# Nanobody design against a cyanobacterial GNAT acetyltransferase

The target was a GNAT-family acetyltransferase from Cyanophyceae, possibly a single domain of it.

Target sequence: MQVTLASLEDLDEVSRLFDQYRVFYNQSSDLDAATKFLQERFQNQDSTVLIARDCDRVVGFTQLYPSFSSVSMKRVWILNDLFVDALYRKQGIAKLLMNAAEQSDLF

Starting nanobody (VHH), numbered sequentially along the chain: EVQLVESGGGVVQPGGSLRLSCVASRIIVRFYAMAWYRQTPGNQRDWLATIDIPGNISYADSVKGRFTVSRDNAKNTVYLQMNSLRPEDTALYYCRDMVEDYWGQGTLVTVSS

The predicted pose of the binder on its target:
């Protein structure tokens, strides 16, 4: 199980999981909209997405949105989303994602 | 591993109020979307409300305006304040971790005169 920073190369896999996330929160499935939303986030660099993989399968993600600290004059990141594939829950993946987010030094 | 413990249930008259608590262990509620559900015998659990990671709250239409969710990060606890209670609110109330999908054991609320 490995956590990596997502990029446009991961877009299709992350989008499928993001659509599942939205359905889990009582939204209608709309893979095209999910893909377009995430593509814009990657292209505009206005989020950071970490993904957990089990071999070739993306099984979880966390998405952080940017903010700023005026006192430290730094960009900081706010954890906004945390989701684990239903088949992979209760295996410590959420903790792995949170630990990776904390260690990424994006404040 | 993860434990969610609900408390605060009891017997209350129609129009009354109760505050339920969900104390979590081995997860930090600040970083988890948490939800409240309720169940009557022979039925599925009904979603009532969710507090997401940033703190945005959504409510089912049946409880909107009467129930309020809050979170106390220092106590690692999520609350359900229930006001203007009705007999149809009688149920077993559960909290749910929406990330790892753990459930508590439930706390019973009975609304009757």
């Amino acid at each position: 199980m490995q956590v990596t920073l997502a990029s446009l190369e991961d877009l299709d896999e992350v989008s499928r999981l993001f659509d599942q996330y939205r359905v889990f929160y009582n939204q209608s499935s709309d893979l095209d909209a999910a893909t377009k939303f995430l593509q814009e986030r990657f292209q505009n660099q206005d989020s950071t997405v970490l993904i957990a993989r089990d071999c070739d399968r993306v099984v979880g993600f966390t998405q952080l949105y940017p903010s700023f600290s005026s006192v430290s004059m730094k960009r900081v990141w706010i954890l906004n989303d945390l989701f684990v594939d239903a088949l992979y829950r209760k295996q410590g993946i959420a903790k792995l994602l949170m630990n990776a987010a904390e260690q990424s030094d994006l404040f | 591993e993860v434990q969610l413990v609900e408390s605060g249930g009891g017997v209350v008259q129609p129009g009354g109020s109760l505050r339920l608590s969900c104390v979590a262990s081995r997860i930090i509620v600040r970083f988890y979307a948490m939800a409240w559900y309720r169940q009557t015998p022979g039925n599925q659990r009904d979603w009532l409300a969710t507090i997401d990671i940033p703190g945005n709250i959504s409510y089912a239409d049946s409880v909107k305006g009467r129930f309020t969710v809050s979170r106390d990060n220092a106590k690692n606890t999520v609350y359900l304040q229930m006001n203007s209670l009705r007999p149809e609110d009688t149920a077993l109330y559960y909290c749910r971790d929406m990330v790892e999908d753990y459930w508590g054991q439930g706390t019973l609320v009975t609304v009757s005169s």

All structures and binding effects described here were computed, and only experiments could confirm them.

## Trial 1: I57T

The CDR2 change I57T was level with the starting design by the score, so the start remained the incumbent, or best design so far. Neither isoleucine nor the smaller, polar threonine kept a steady contact with the target, which probably explains the indifference.

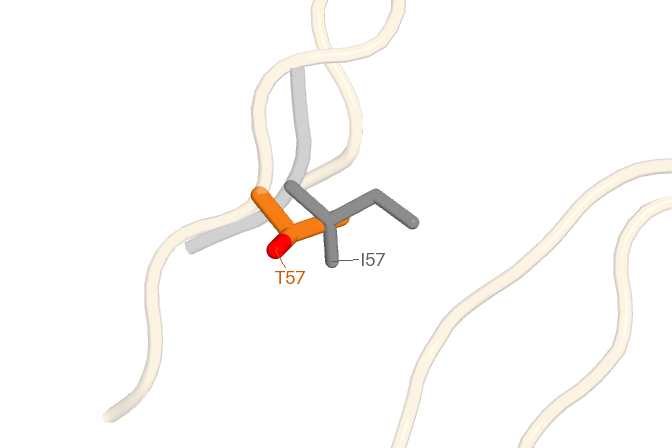
Close-up of I57T, with the old side chain gray and the new one orange; target residues, blue in these close-ups, are too distant to be drawn here. In every panel, a dashed line is a polar contact in that particular model; the text counts only contacts that most of the models share.

## Trial 2: Y32H and D101N

Combining Y32H in CDR1 with D101N in CDR3 gave a far inferior design. Binder Y32 had rested against target M98, whereas histidine only grazed target L82, A94 and M98. Binder N101 kept the backbone hydrogen bond to target K90 but, being neutral, lost the salt bridge with target R89. Either loss could have contributed.

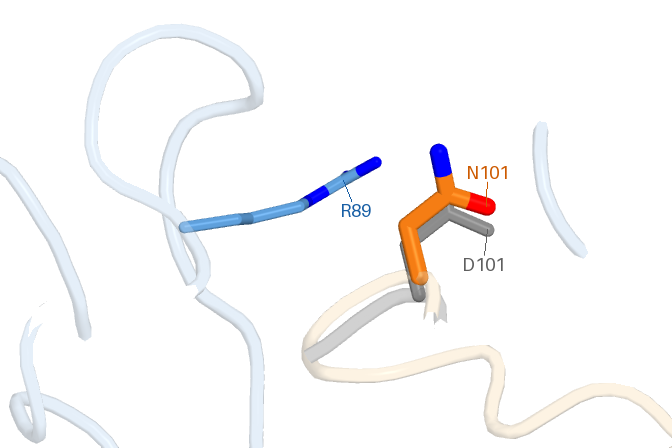
D101N beside target R89.

## Trial 3: A33V and E100D

A33V in CDR1, paired with E100D in CDR3, was superior by the score and became the incumbent. Valine offered more nonpolar surface at the existing contact with target Y25. The shorter aspartate kept a hydrogen bond to the target K90 backbone, but gave up glutamate's backbone hydrogen bond and packing at target A94.

Elsewhere, binder Y32 gained packing on target L82, and binder V99 formed a backbone hydrogen bond with target R89. Binder T50 lost touch with target Y25, as did binder R96 with target F24. The interface may have settled into a better fit, though neither change could be credited alone.

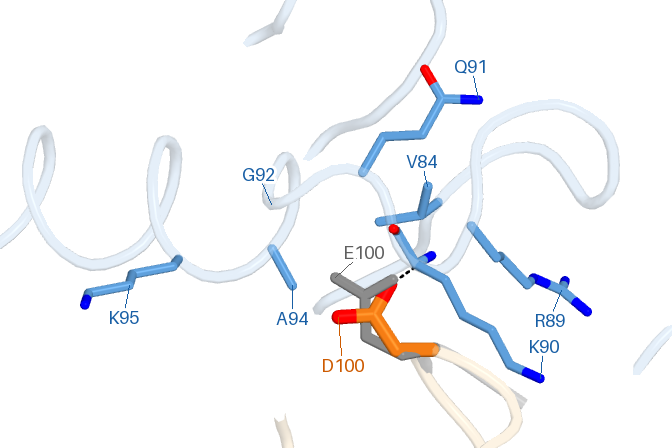
E100D among target V84, R89, K90, Q91, G92, A94 and K95.

## Trial 4: Y32R and N56R

Y32R in CDR1 and N56R in CDR2 together proved superior, and both were carried forward. Binder N56 had made no steady contact, but the longer arginine reached a hydrogen bond with target N80. Binder R32 merely brushed target A94 and K95, where tyrosine had packed on target L82 and A94. Binder I53 also lost its packing on target N80 and D81. The new hydrogen bond was a plausible source of the gain, but was not tested separately.

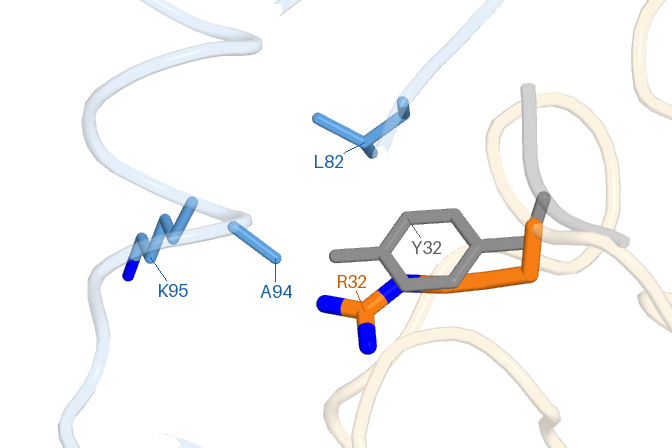
Y32R near target L82, A94 and K95.

## Trial 5: V33L and V99I

The score rated V33L in CDR1 with V99I in CDR3 far inferior to the incumbent. Binder L33 touched target F24 as well as Y25, while binder M98 lost its contact with target Y25. Binder I99 preserved valine's packing on target L82 and backbone hydrogen bond to target R89. Each change added just one carbon, so the result suggested little spare room at one or both sites.

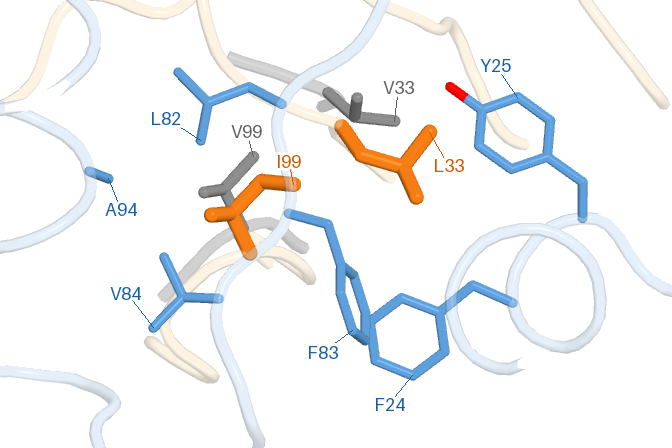
V99I and V33L with target F24, Y25, L82, F83, V84 and A94.

## Trial 6: T50Y

T50Y, in CDR2, was superior by the score and yielded a new incumbent. Threonine had by then no steady target contact, whereas tyrosine packed against Y25 on a target helix. As the only change, it accounted for the gain, probably because its ring spanned a gap that threonine could not and covered more of the target's aromatic surface.

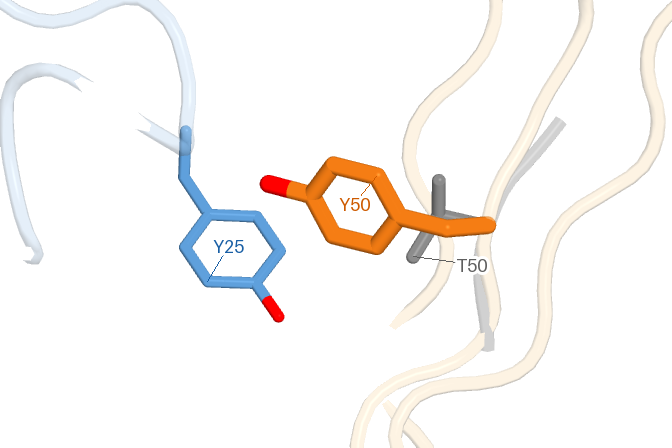
T50Y next to target Y25.

## Trial 7: I53E

With I53E in CDR2, the design was inferior. Isoleucine had packed on L79 and L82 of a target strand. Glutamate kept those contacts, added target N80 and D81, and hydrogen-bonded to the target L82 backbone. The cost of placing a charge against two leucines, close to the acidic target D81, may have outweighed these extra contacts.

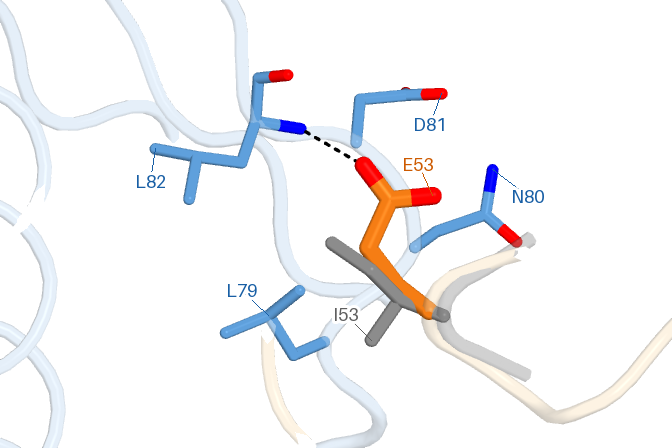
I53E alongside target L79, N80, D81 and L82.

## Trial 8: I28D and V33A

Two CDR1 changes, I28D and V33A, left the design inferior by the score. Binder position 28 had no steady target contact with either side chain. Alanine at binder position 33 still met target Y25, though with less surface than valine, and binder F31 lost its packing on target F107. Thinner hydrophobic packing was a possible cause, although an indirect effect of I28D could not be excluded.

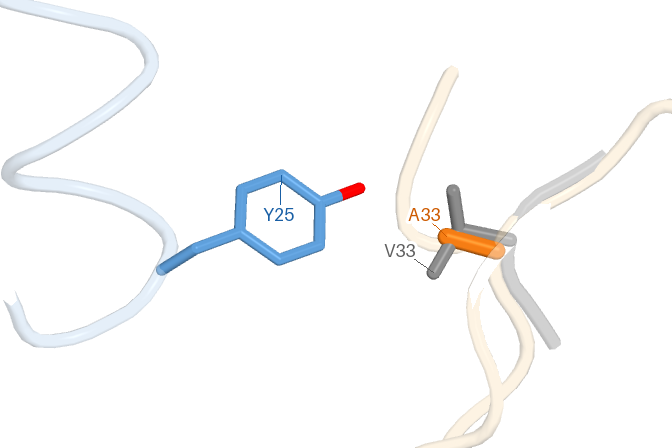
V33A beside target Y25.

## Trial 9: Y102L

The CDR3 change Y102L was inferior to the incumbent. Both side chains packed on target K90, so the contacts alone did not explain the result. A flat aromatic ring may suit lysine better than a branched leucine does, since it can lie along the hydrocarbon chain and interact with the positive charge.

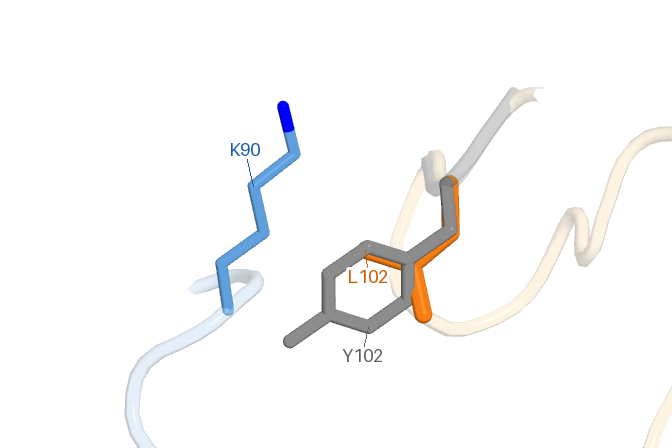
Y102L against target K90.

## Trial 10: R96D and Y102N

Introducing R96D and Y102N into CDR3 made the design far inferior. Binder R96 had sat near the like-charged target R89, so an acid might have seemed a better match, but aspartate made no steady contact. Binder N102 scarcely reached target K90, and binder D101 lost its salt bridge with target R89. Any relief of repulsion apparently failed to offset the weaker hold on this target loop.

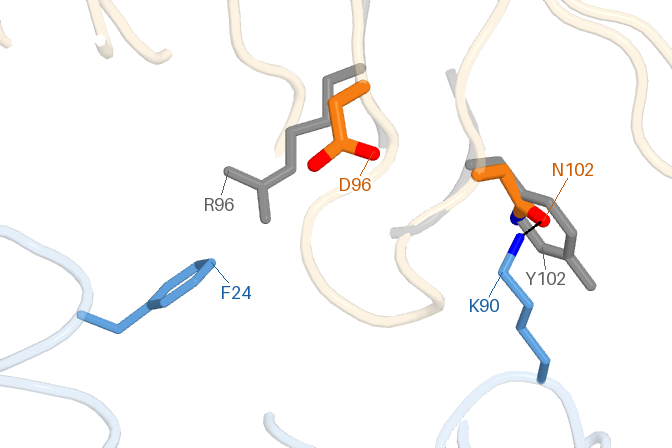
Y102N and R96D with target F24 and K90.

## Trial 11: V33A and D100E

V33A and D100E, which restored two starting residues, were far inferior by the score. Binder A33 still touched target Y25. Binder E100 kept the hydrogen bond to the target K90 backbone and added packing on target A94, so the contacts gave no clear account of the drop. The result agreed with trial 3 in favoring valine and aspartate as a pair.

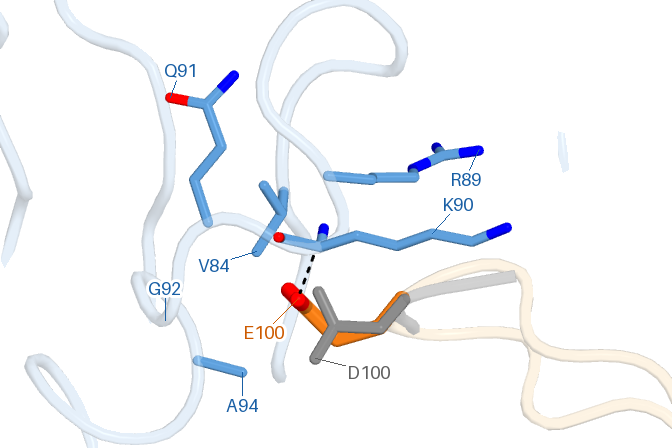
D100E among target V84, R89, K90, Q91, G92 and A94.

## Trial 12: D100P and D101T

The adjacent CDR3 changes D100P and D101T produced a far inferior design, for which no binding arrangement could be predicted reliably. In the incumbent, binder D100 hydrogen-bonded to the target K90 backbone. Binder D101 packed and formed a salt bridge with target R89, and made a backbone hydrogen bond to target K90. Removing both carboxylates probably undid this anchor, and proline may also have distorted the loop.

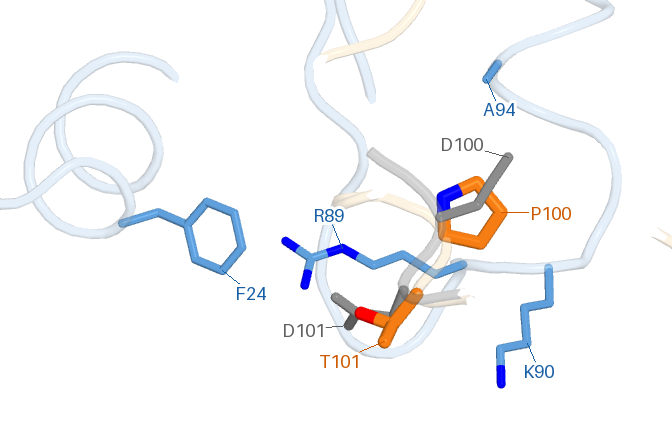
D101T and D100P laid onto the earlier design's pose, with target F24, R89, K90 and A94.

## Trial 13: I53V and D100P

I53V in CDR2 with D100P in CDR3 scored as far inferior, and the model could not place the nanobody with confidence. Valine shortened the binder side chain that had packed on target L79 and L82. Proline had no side-chain acceptor to replace aspartate's hydrogen bond to the target K90 backbone. The resemblance to trial 12 cast suspicion on D100P without clearing I53V.

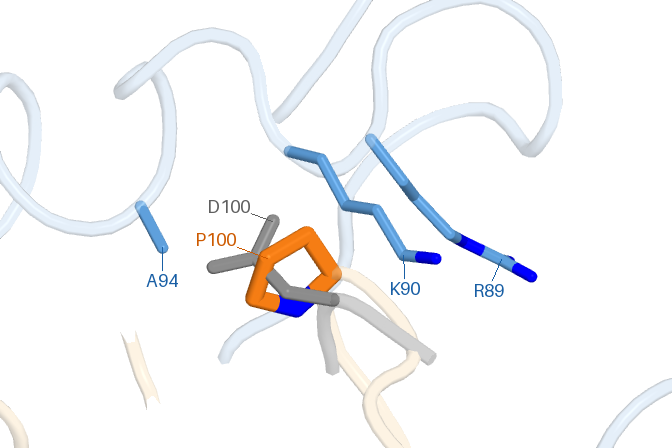
D100P overlaid on the earlier design's pose, near target R89, K90 and A94.

## Trial 14: D100Y

On its own, D100Y was far inferior by the score. The predicted pose became uncertain, so no contacts could be assigned to tyrosine. A bulky, neutral ring probably could not fit where the compact carboxylate had met the target K90 backbone. Altering this one CDR3 position was thus enough to unsettle the modelled complex.

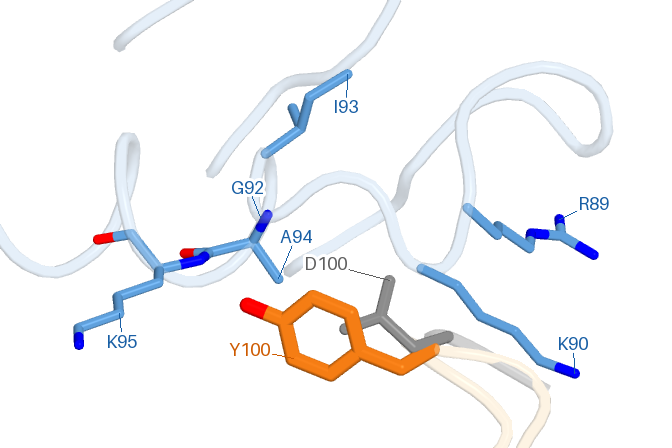
D100Y laid onto the earlier design's pose, among target R89, K90, G92, I93, A94 and K95.

## Trial 15: I53R and R96K

The variant carrying I53R in CDR2 and R96K in CDR3 was far inferior and had no dependable pose. Arginine put a long, charged side chain where isoleucine had lain against target L79 and L82, while lysine retained the positive charge that had been near target R89. Trial 7 made a mismatch at binder position 53 plausible, but R96K might also have mattered.

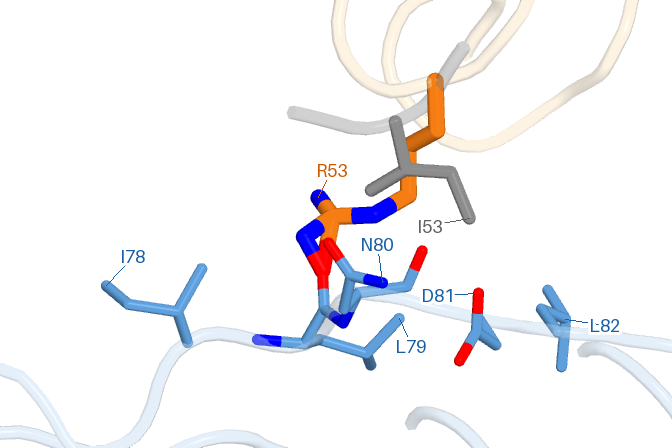
I53R with target I78, L79, N80, D81 and L82.

## Trial 16: R32Y and Y50T

Reverting two binder positions through R32Y and Y50T gave a far inferior score. Y32 packed on target L82 and A94, where arginine had only skimmed target A94, while T50 lost the contact with target Y25. That loss fitted trial 6. The size of the drop left open whether R32 also helped despite its sparse contacts.

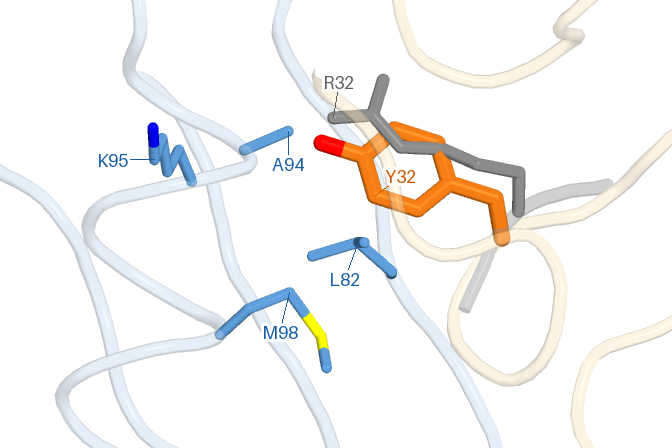
R32Y near target L82, A94, K95 and M98.

## Trial 17: D100A and D101E

D100A and D101E in CDR3 were jointly far inferior, leaving the nanobody's placement unresolved. Alanine could not supply the side-chain hydrogen bond to the target K90 backbone. Glutamate retained the charge that had paired with target R89, but on a longer arm. One acid in this stretch was apparently insufficient, at least with that geometry.

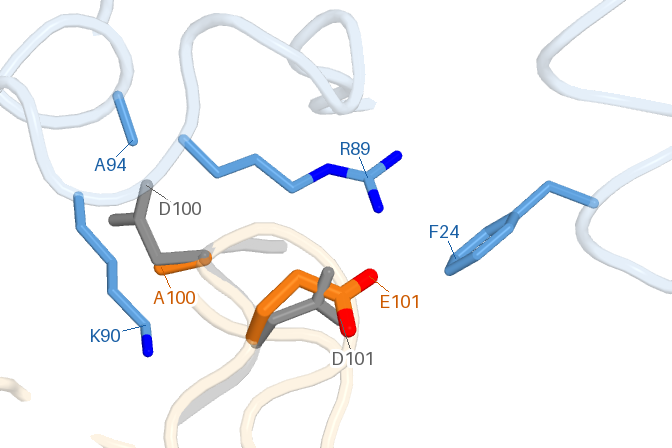
D101E and D100A overlaid on the earlier design's pose, with target F24, R89, K90 and A94.

## Trial 18: F31L and R96G

By the score, F31L in CDR1 with R96G in CDR3 was inferior. Phenylalanine had packed on target M98 and F107, whereas leucine only grazed target L82. Glycine made no steady contact, and binder D101 lost both its packing and its salt bridge with target R89. The same bridge had vanished in trial 10, hinting that binder R96 helped position D101, although neither trial isolated it.

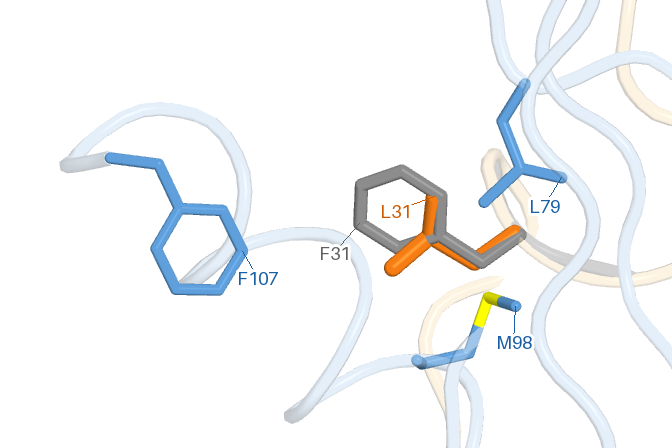
F31L with target L79, M98 and F107.

## Trial 19: M98A

The single CDR3 change M98A was far inferior to the incumbent. The binder's methionine had packed against both F24 and Y25 of the target, but alanine reached only F24. A long, flexible, nonpolar side chain was probably needed to cover both rings.

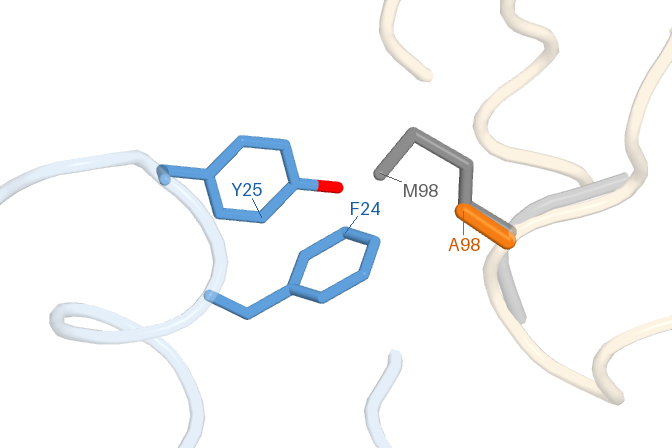
Binder M98A beside target F24 and Y25.

## The final design

The best design overall came from trial 6 and carried Y32R, A33V, T50Y, N56R and E100D. It was far superior to the start by the score, and its interface was predicted with confidence.

Final sequence: EVQLVESGGGVVQPGGSLRLSCVASRIIVRFRVMAWYRQTPGNQRDWLAYIDIPGRISYADSVKGRFTVSRDNAKNTVYLQMNSLRPEDTALYYCRDMVDDYWGQGTLVTVSS

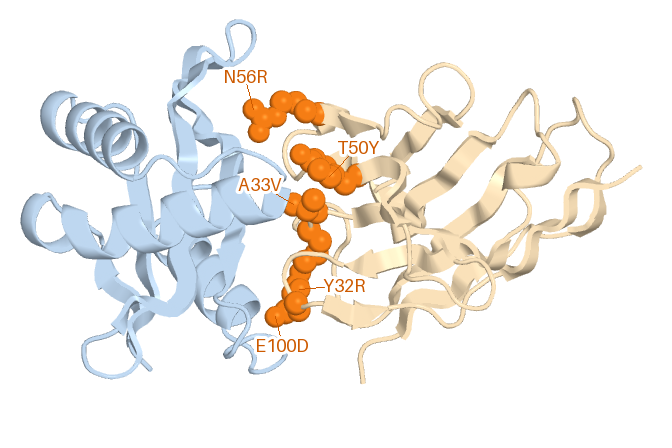
The whole final complex, with the target pale blue, the binder pale orange and side chains that differ from the start as orange spheres.

## What the predictions favor

At target R89 and K90, the predictions favor short acids at binder positions 100 and 101, meeting the K90 backbone and the R89 charge, with tyrosine at 102 lying against K90. Binder V99 adds a backbone hydrogen bond to this loop and packs on target L82.

Target F24 and Y25 call for closely fitted hydrophobic cover. Binder M98 spans both rings, while binder Y50 and V33 meet Y25. Along the target strand, the predictions favor nonpolar I53 against L79 and L82, with binder P54 on I78 and N80. Binder R56 hydrogen-bonds to target N80 and binder F31 covers target M98 and F107, although support for these two, and for binder V33, R32 and D101, comes only from paired changes.

The predictions argue against charge at binder position 53, loss of the short acid at 100, truncation at 98, loss of the rings at 50 or 102, and enlarging 33 and 99 together. They also counsel caution in replacing binder R96, despite its like-charged neighbor on the target. Extra contacts did not by themselves improve predicted binding when the side chain's size or polarity seemed ill-suited to the site.